Editing a minibinder against a DNA repair protein, MmcB-like protein

Target sequence: MKTNLTKEIEKSIILTSKATGPGVYGCLEVTLGEGYGHERVDYMTMDCKGFFRCYEIKTSKSDFKSKAKKSFVGDFNYFVFDAKTYEQVKTEIDMKYYGVGIYIYNGKECVLVKKPIKKNLHLYDKTELMYCMVRSLSRYTLNILKEK

Starting binder: GDDDDDTEEDEAEAEAYVKLLKRLGMLEASGKSEEEIKRLYRRMKRADREDGDDDDDDGKSEAEKELWRLLLDFAAQFFGQHAKILSSAANNN

Predicted structure:
């Protein structure tokens, strides 16, 4: 169940990633795996150069510390925090999540405060991620049509 | 021998990649045969082991570029089909 803050952050990161413009494709709630996958990326993009970016949105300390799997499977991977949550967890991030970038939502936009370290995904991995995005986009499109 | 550059691991990886494309429905959409895909994959793996003396643009072999092009062609076909579906729905207003 999504909060209003989470929805605000989703809208903001979509704009920040430039997925509304040419050359970038974005999808919320990308399900990984072959239908047995319970893991889901909160927001994923693919650009025309074949780079995949995964974003995990955290809006509370309990959300950040939960056992839910954080699916950092892209070429570049990010946390997206509101400012309050970031202040509560910032000392812990560098110890546990080396190489993960950080965006902070300031109430209007997402600002990059730490650059991620690039993972060099193999072609096999990129092929699977593209399929997962296509499958999730198809589901989203069909849901829109059912709503009229 | 010189033809030993292709390892058993490369052959297994190429077979696994073809199986992936088949499972995802991408092999038939590609218009390429299984053997052509395996050959491209093995060329990519060979090129990854060989360090070229001429500094190329970003280290991607021509085989890898062709495999990536196949993936982009699949995405373009999928999005084209979705555009047709959405256009038909919009015209019913």

All structures and changes in binding described here are computed predictions, with no measurement behind them.

Q: What does Ala89Val do to the starting binder, which is the parent sequence until a trial improves on it?

A: Predicted binding is about the same. Near the end of the binder's fourth helix, alanine only grazes target Leu145, while the larger valine rests against it. This extra hydrophobic contact appears to count for little, and the edit is dropped.

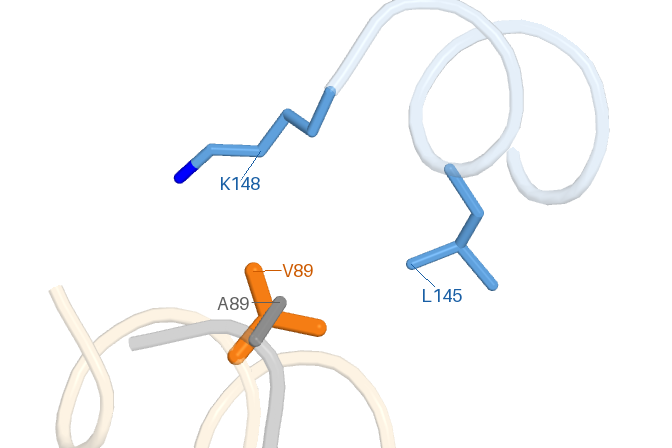
Ala89Val near target Leu145 and Lys148, with the old binder laid onto the new pose, the old side chain gray, the new one orange and target residues blue. These views use one predicted model apiece and draw its polar contacts as dashes; the description keeps to bonds found in a majority of the models.

Q: How do Asp6Ser and Phe74Tyr fare together?

A: The binder is predicted to bind more tightly, and both edits enter the parent sequence. Loop position 6 makes no lasting contact with either side chain. In the fourth helix, Phe74 only brushes target Met130, whereas tyrosine, with its added hydroxyl, settles against target Val134. That contact may explain the gain, though neither edit is tried alone.

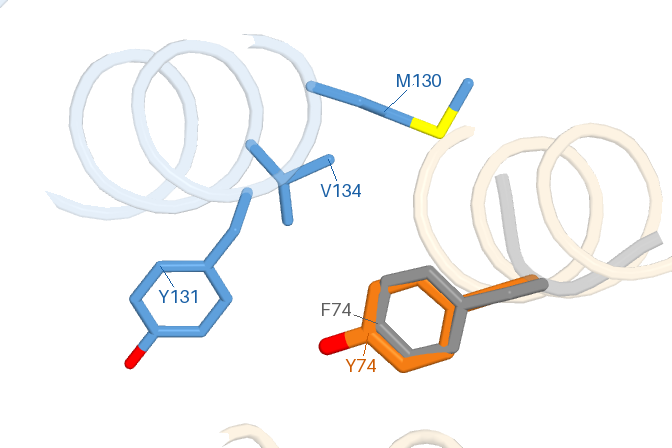
Phe74Tyr beside target Met130, Tyr131 and Val134.

Q: What follows from Leu20Phe, Lys60Arg, Leu86Ile and Ala89Thr?

A: Predicted binding is much weaker, so none is kept. In the first helix, Phe20 meets target Tyr124, Thr127 and Glu128, as leucine does. Loop residue 60 loses its hydrogen bond to the backbone of target Lys49, and the branched Ile86 gives up leucine's contact with target Thr141. Binder Thr89 and Phe79 gain contacts with target Leu145 and Met46, respectively. The lost contacts or the bulkier ring could be responsible.

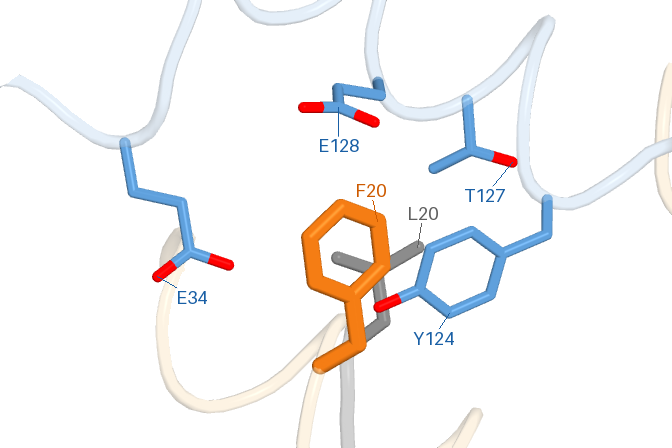
Leu20Phe among target Glu34, Tyr124, Thr127 and Glu128.

Q: What happens with Asp51Asn, which removes a negative charge from a binder loop?

A: Predicted binding hardly moves, and the parent sequence stands. Neither side chain stays in touch with the target. Elsewhere, binder Leu72 gains contact with target Cys48, while binder Met26 leaves target Thr127 and binder Arg23 loses its salt bridge to target Glu34. These shifts may be minor or may cancel.

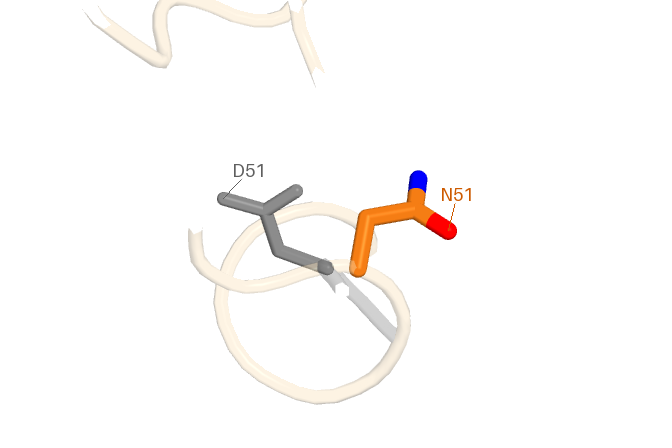
Asp51Asn, with no target residue near enough to draw.

Q: What about Glu13Ala, Leu20Ile, Phe78Ile and Ile85Val?

A: This variant is predicted to bind far more weakly and is discarded. It cannot be placed reliably on the target, so its contacts are unknown. In the parent sequence, Glu13 is clear of the target, Ile85 skims target Leu145, Leu20 lies against the target helix around Thr127, and Phe78 covers target Val134 and Ser138. Isoleucine branches close to the backbone and may fit those last two sites poorly.

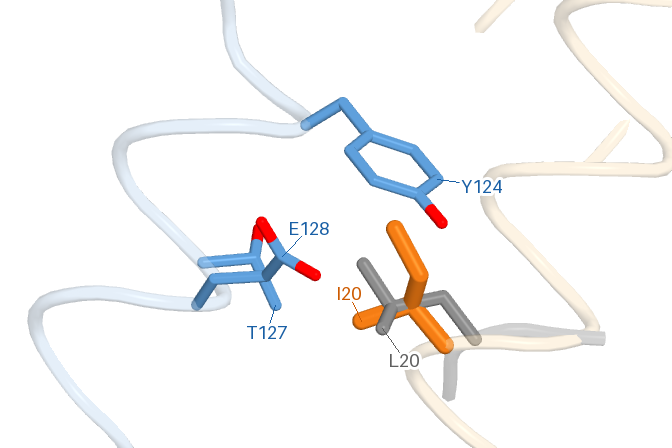
Leu20Ile near target Tyr124, Thr127 and Glu128, with the variant laid onto the earlier design's pose.

Q: Where do Leu24Phe and Gln77Arg lead?

A: They leave predicted binding about level and are set aside. In the first helix, Leu24 touches target Tyr131, and the broader phenylalanine also reaches target Thr127 and Glu128. Position 77 stays off the target. Binder Arg23 loses its salt bridge to target Glu34, which might offset the wider packing.

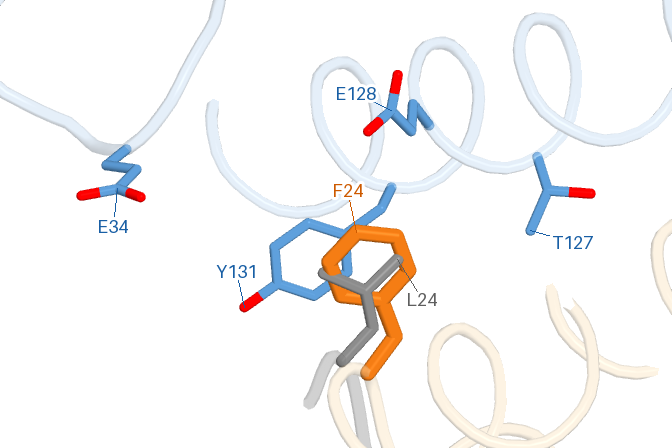
Leu24Phe near target Glu34, Thr127, Glu128 and Tyr131.

Q: How does the binder respond to Leu20Phe with Ile85Phe?

A: Much weaker binding is predicted, with no dependable placement, and the parent sequence stays. Rigid rings replace a leucine that sits against target Tyr124, Thr127 and Glu128 and an isoleucine that just reaches target Leu145. Both variants carrying Phe20 fare badly, suggesting a poor fit there, although each includes other edits.

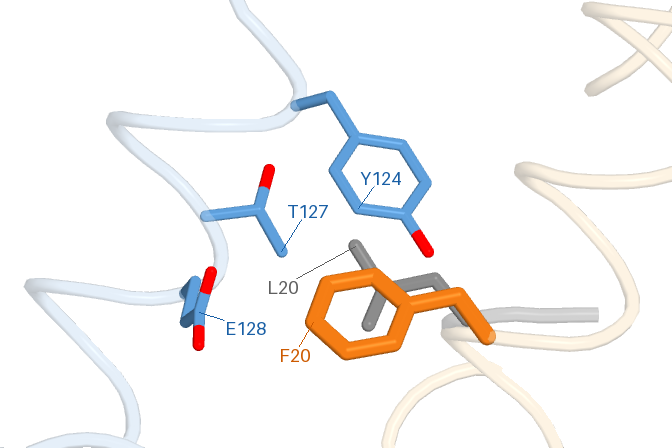
Leu20Phe beside target Tyr124, Thr127 and Glu128.

Q: What is the effect of Leu71His and Tyr74Arg, both in the fourth helix?

A: The binder is predicted to bind far more weakly, and both are dropped. No trustworthy arrangement of the complex emerges. In the parent sequence, Leu71 lies on target Thr127 and Met130, and Tyr74 on target Val134. Burying a polar histidine and a charged arginine against this largely hydrophobic patch is probably costly.

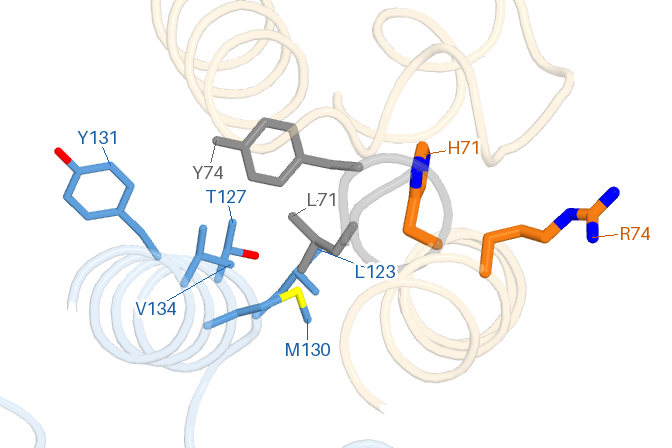
Leu71His and Tyr74Arg facing target Leu123, Thr127, Met130, Tyr131 and Val134.

Q: What does Gln77Arg do alone?

A: Predicted binding is essentially unchanged, and the edit is not kept. Neither side chain holds a contact with the target, so the added charge apparently finds no partner. This suggests that Leu24Phe was also roughly neutral when the two were paired.

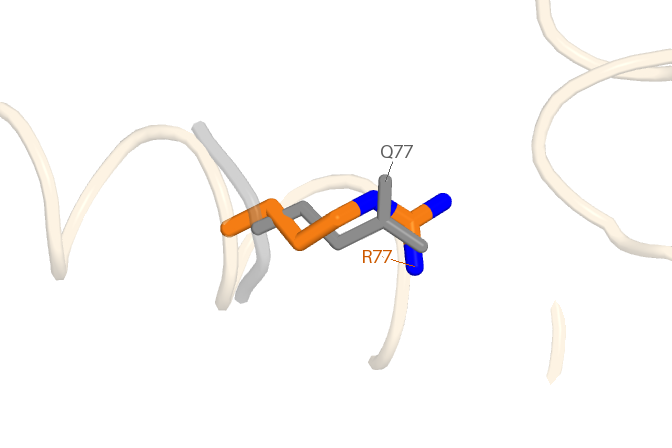
Gln77Arg, with no target residue within drawing range.

Q: What comes of Glu13Ala, Lys19Glu, Leu24Phe and Ala76Arg?

A: Tighter binding is predicted, and all four join the parent sequence. Positions 13 and 19 in the first helix remain off the target. Phe24 again extends from target Tyr131 to Thr127 and Glu128, and the long Arg76 lightly touches target Tyr25 and Cys48, beyond alanine's reach. Binder Met26 picks up target Met130, binder Leu72 meets target Cys48, and binder His82 shifts from target Ser138 to Leu137. The gain cannot be assigned to any one edit.

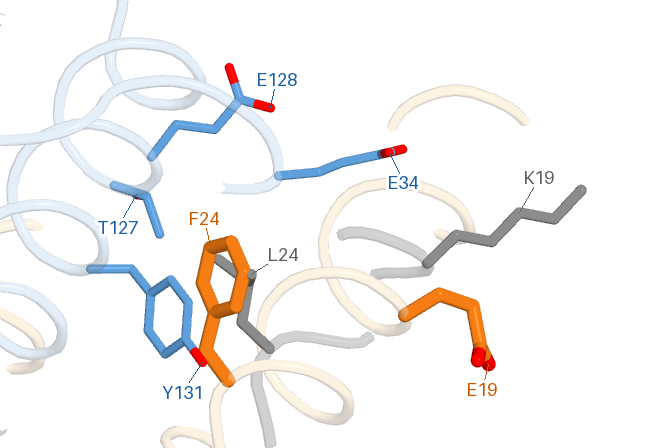
Leu24Phe and Lys19Glu, shown with target Glu34, Thr127, Glu128 and Tyr131.

Q: How do Leu20Val, Phe24Leu, Ala75Phe and Phe78Tyr turn out?

A: This binder is expected to bind much more weakly and is discarded. The smaller Val20 keeps only target Tyr124, Leu24 only target Tyr131, and Tyr78 holds target Val134 but loses Leu137. Ala75 touches target Met46 and Met130, and phenylalanine adds target Tyr25, Val134 and Leu137, while binder Arg76 gains a hydrogen bond to target Tyr25. The additions do not rescue the design, perhaps because the ring crowds a snug site while the first helix loses packing.

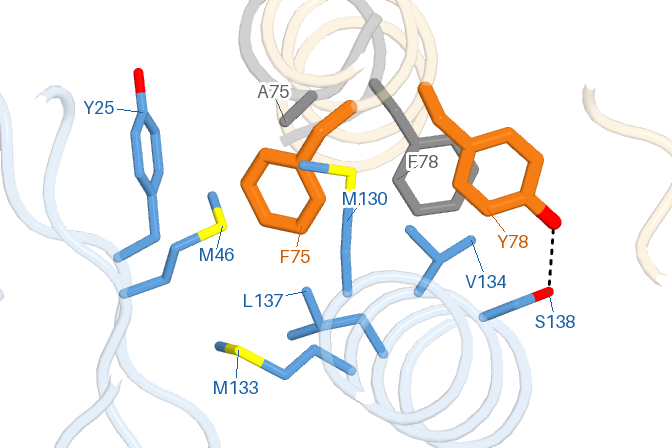
Ala75Phe and Phe78Tyr among target Tyr25, Met46, Met130, Val134 and Leu137.

Q: What results from Tyr17Phe, Phe24Ser, Met26Leu and Trp68Phe?

A: Predicted binding falls sharply, the placement becomes uncertain, and the parent sequence is retained. Binder Tyr17 hydrogen bonds to target Thr127, and binder Trp68 to the backbone of target Cys48 while nestling among target Met46, Lys49, Gly50 and Phe52. A phenylalanine side chain can make neither bond. Ser24 removes a ring from target Tyr131, and Leu26 replaces a flexible methionine lying on target Met130 and Tyr131. Any of these could contribute.

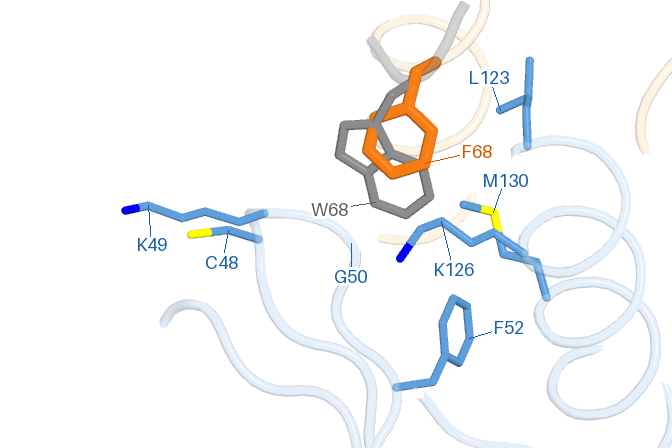
Trp68Phe near target Cys48, Lys49, Gly50, Phe52 and Met130.

Q: And Tyr17Val, Phe24Val, Leu72Trp and Phe78Tyr?

A: The prediction is for far weaker binding, without a reliable bound structure, so none is carried forward. Valines are small replacements for the rings that cover the target helix from Leu123 to Tyr131, and Val17 cannot supply the hydrogen bond to target Thr127. Tryptophan may be too large where Leu72 meets target Cys48, and Tyr78 adds a hydroxyl near target Val134 and Leu137. Their separate effects are unresolved.

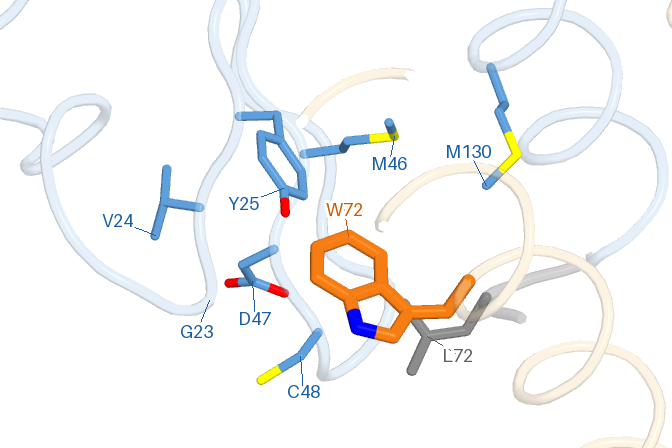
Leu72Trp near target Tyr25, Met46, Asp47, Cys48 and Met130.

Q: What does Phe78Gln do by itself?

A: The binder is predicted to bind more tightly, and the edit enters the parent sequence. Glutamine keeps phenylalanine's contact with target Val134 and gives up Leu137, while binder His82 regains target Ser138. The contacts alone do not clearly explain the gain. A slender, flexible, polar side chain may suit this spot better than a ring or a branched isoleucine, though the Tyr78 and Ile78 variants carried other edits.

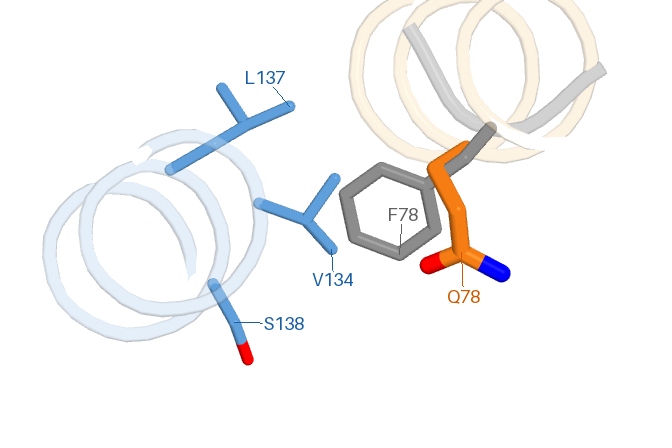
Phe78Gln beside target Val134, Leu137 and Ser138.

Q: What difference do Asp10Glu and Gly59Leu make?

A: Predicted binding stays about where it was, and neither is kept. Position 10 in the first helix keeps its charge, loop position 59 gains a hydrophobic side chain, and neither engages the target before or after.

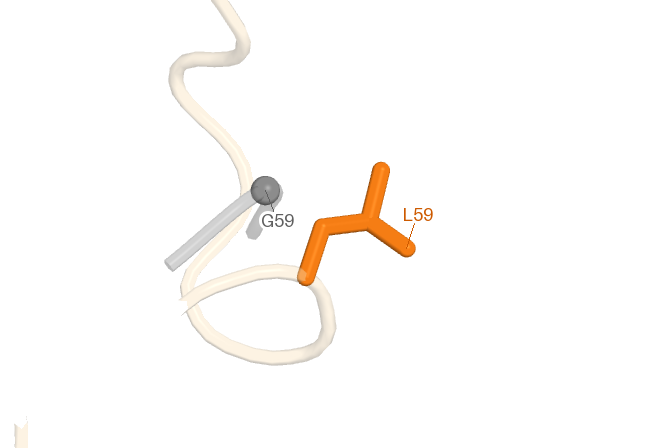
Gly59Leu, with no target residue close enough to show.

The best design carries Asp6Ser, Glu13Ala, Lys19Glu, Leu24Phe, Phe74Tyr, Ala76Arg and Phe78Gln. It has a confidently modelled interface and is predicted to bind far more tightly than the starting binder.

Final binder: GDDDDSTEEDEAAAEAYVELLKRFGMLEASGKSEEEIKRLYRRMKRADREDGDDDDDDGKSEAEKELWRLLLDYARQQFGQHAKILSSAANNN

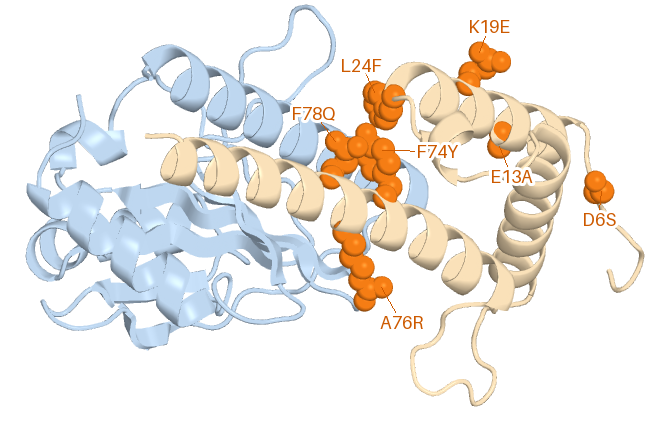
The whole final complex, with the target pale blue, the binder pale orange and side chains that differ from the start as orange spheres.

The predictions favor a binder that covers the target's helical surface from Leu123 to Leu145 and the neighboring strands. On the first helix, that means Tyr17 hydrogen bonding to target Thr127, leucine at 20, and a sizeable hydrophobic side chain at 24, joined on target Tyr131 by Met26 from the second helix. On the fourth helix, it means Trp68 at the target's Cys48 loop, Leu71 and a small Ala75 on target Met130, and Leu72 on target Cys48. Farther along, binder Phe79 lies on target Tyr25 and Leu137, while binder His82 and Leu86 meet target Thr141.

Glutamine at binder position 78 is the only predicted gain traced to a single edit; Tyr74 and Arg76 arrive in favorable combinations. Judging from combined edits, the predictions disfavor replacing Leu20, shrinking the aromatics at 17 and 68, putting very small residues at 24, adding bulk at 72 or 75, and placing histidine at 71 with arginine at 74. Extra contacts alone do not guarantee tighter predicted binding.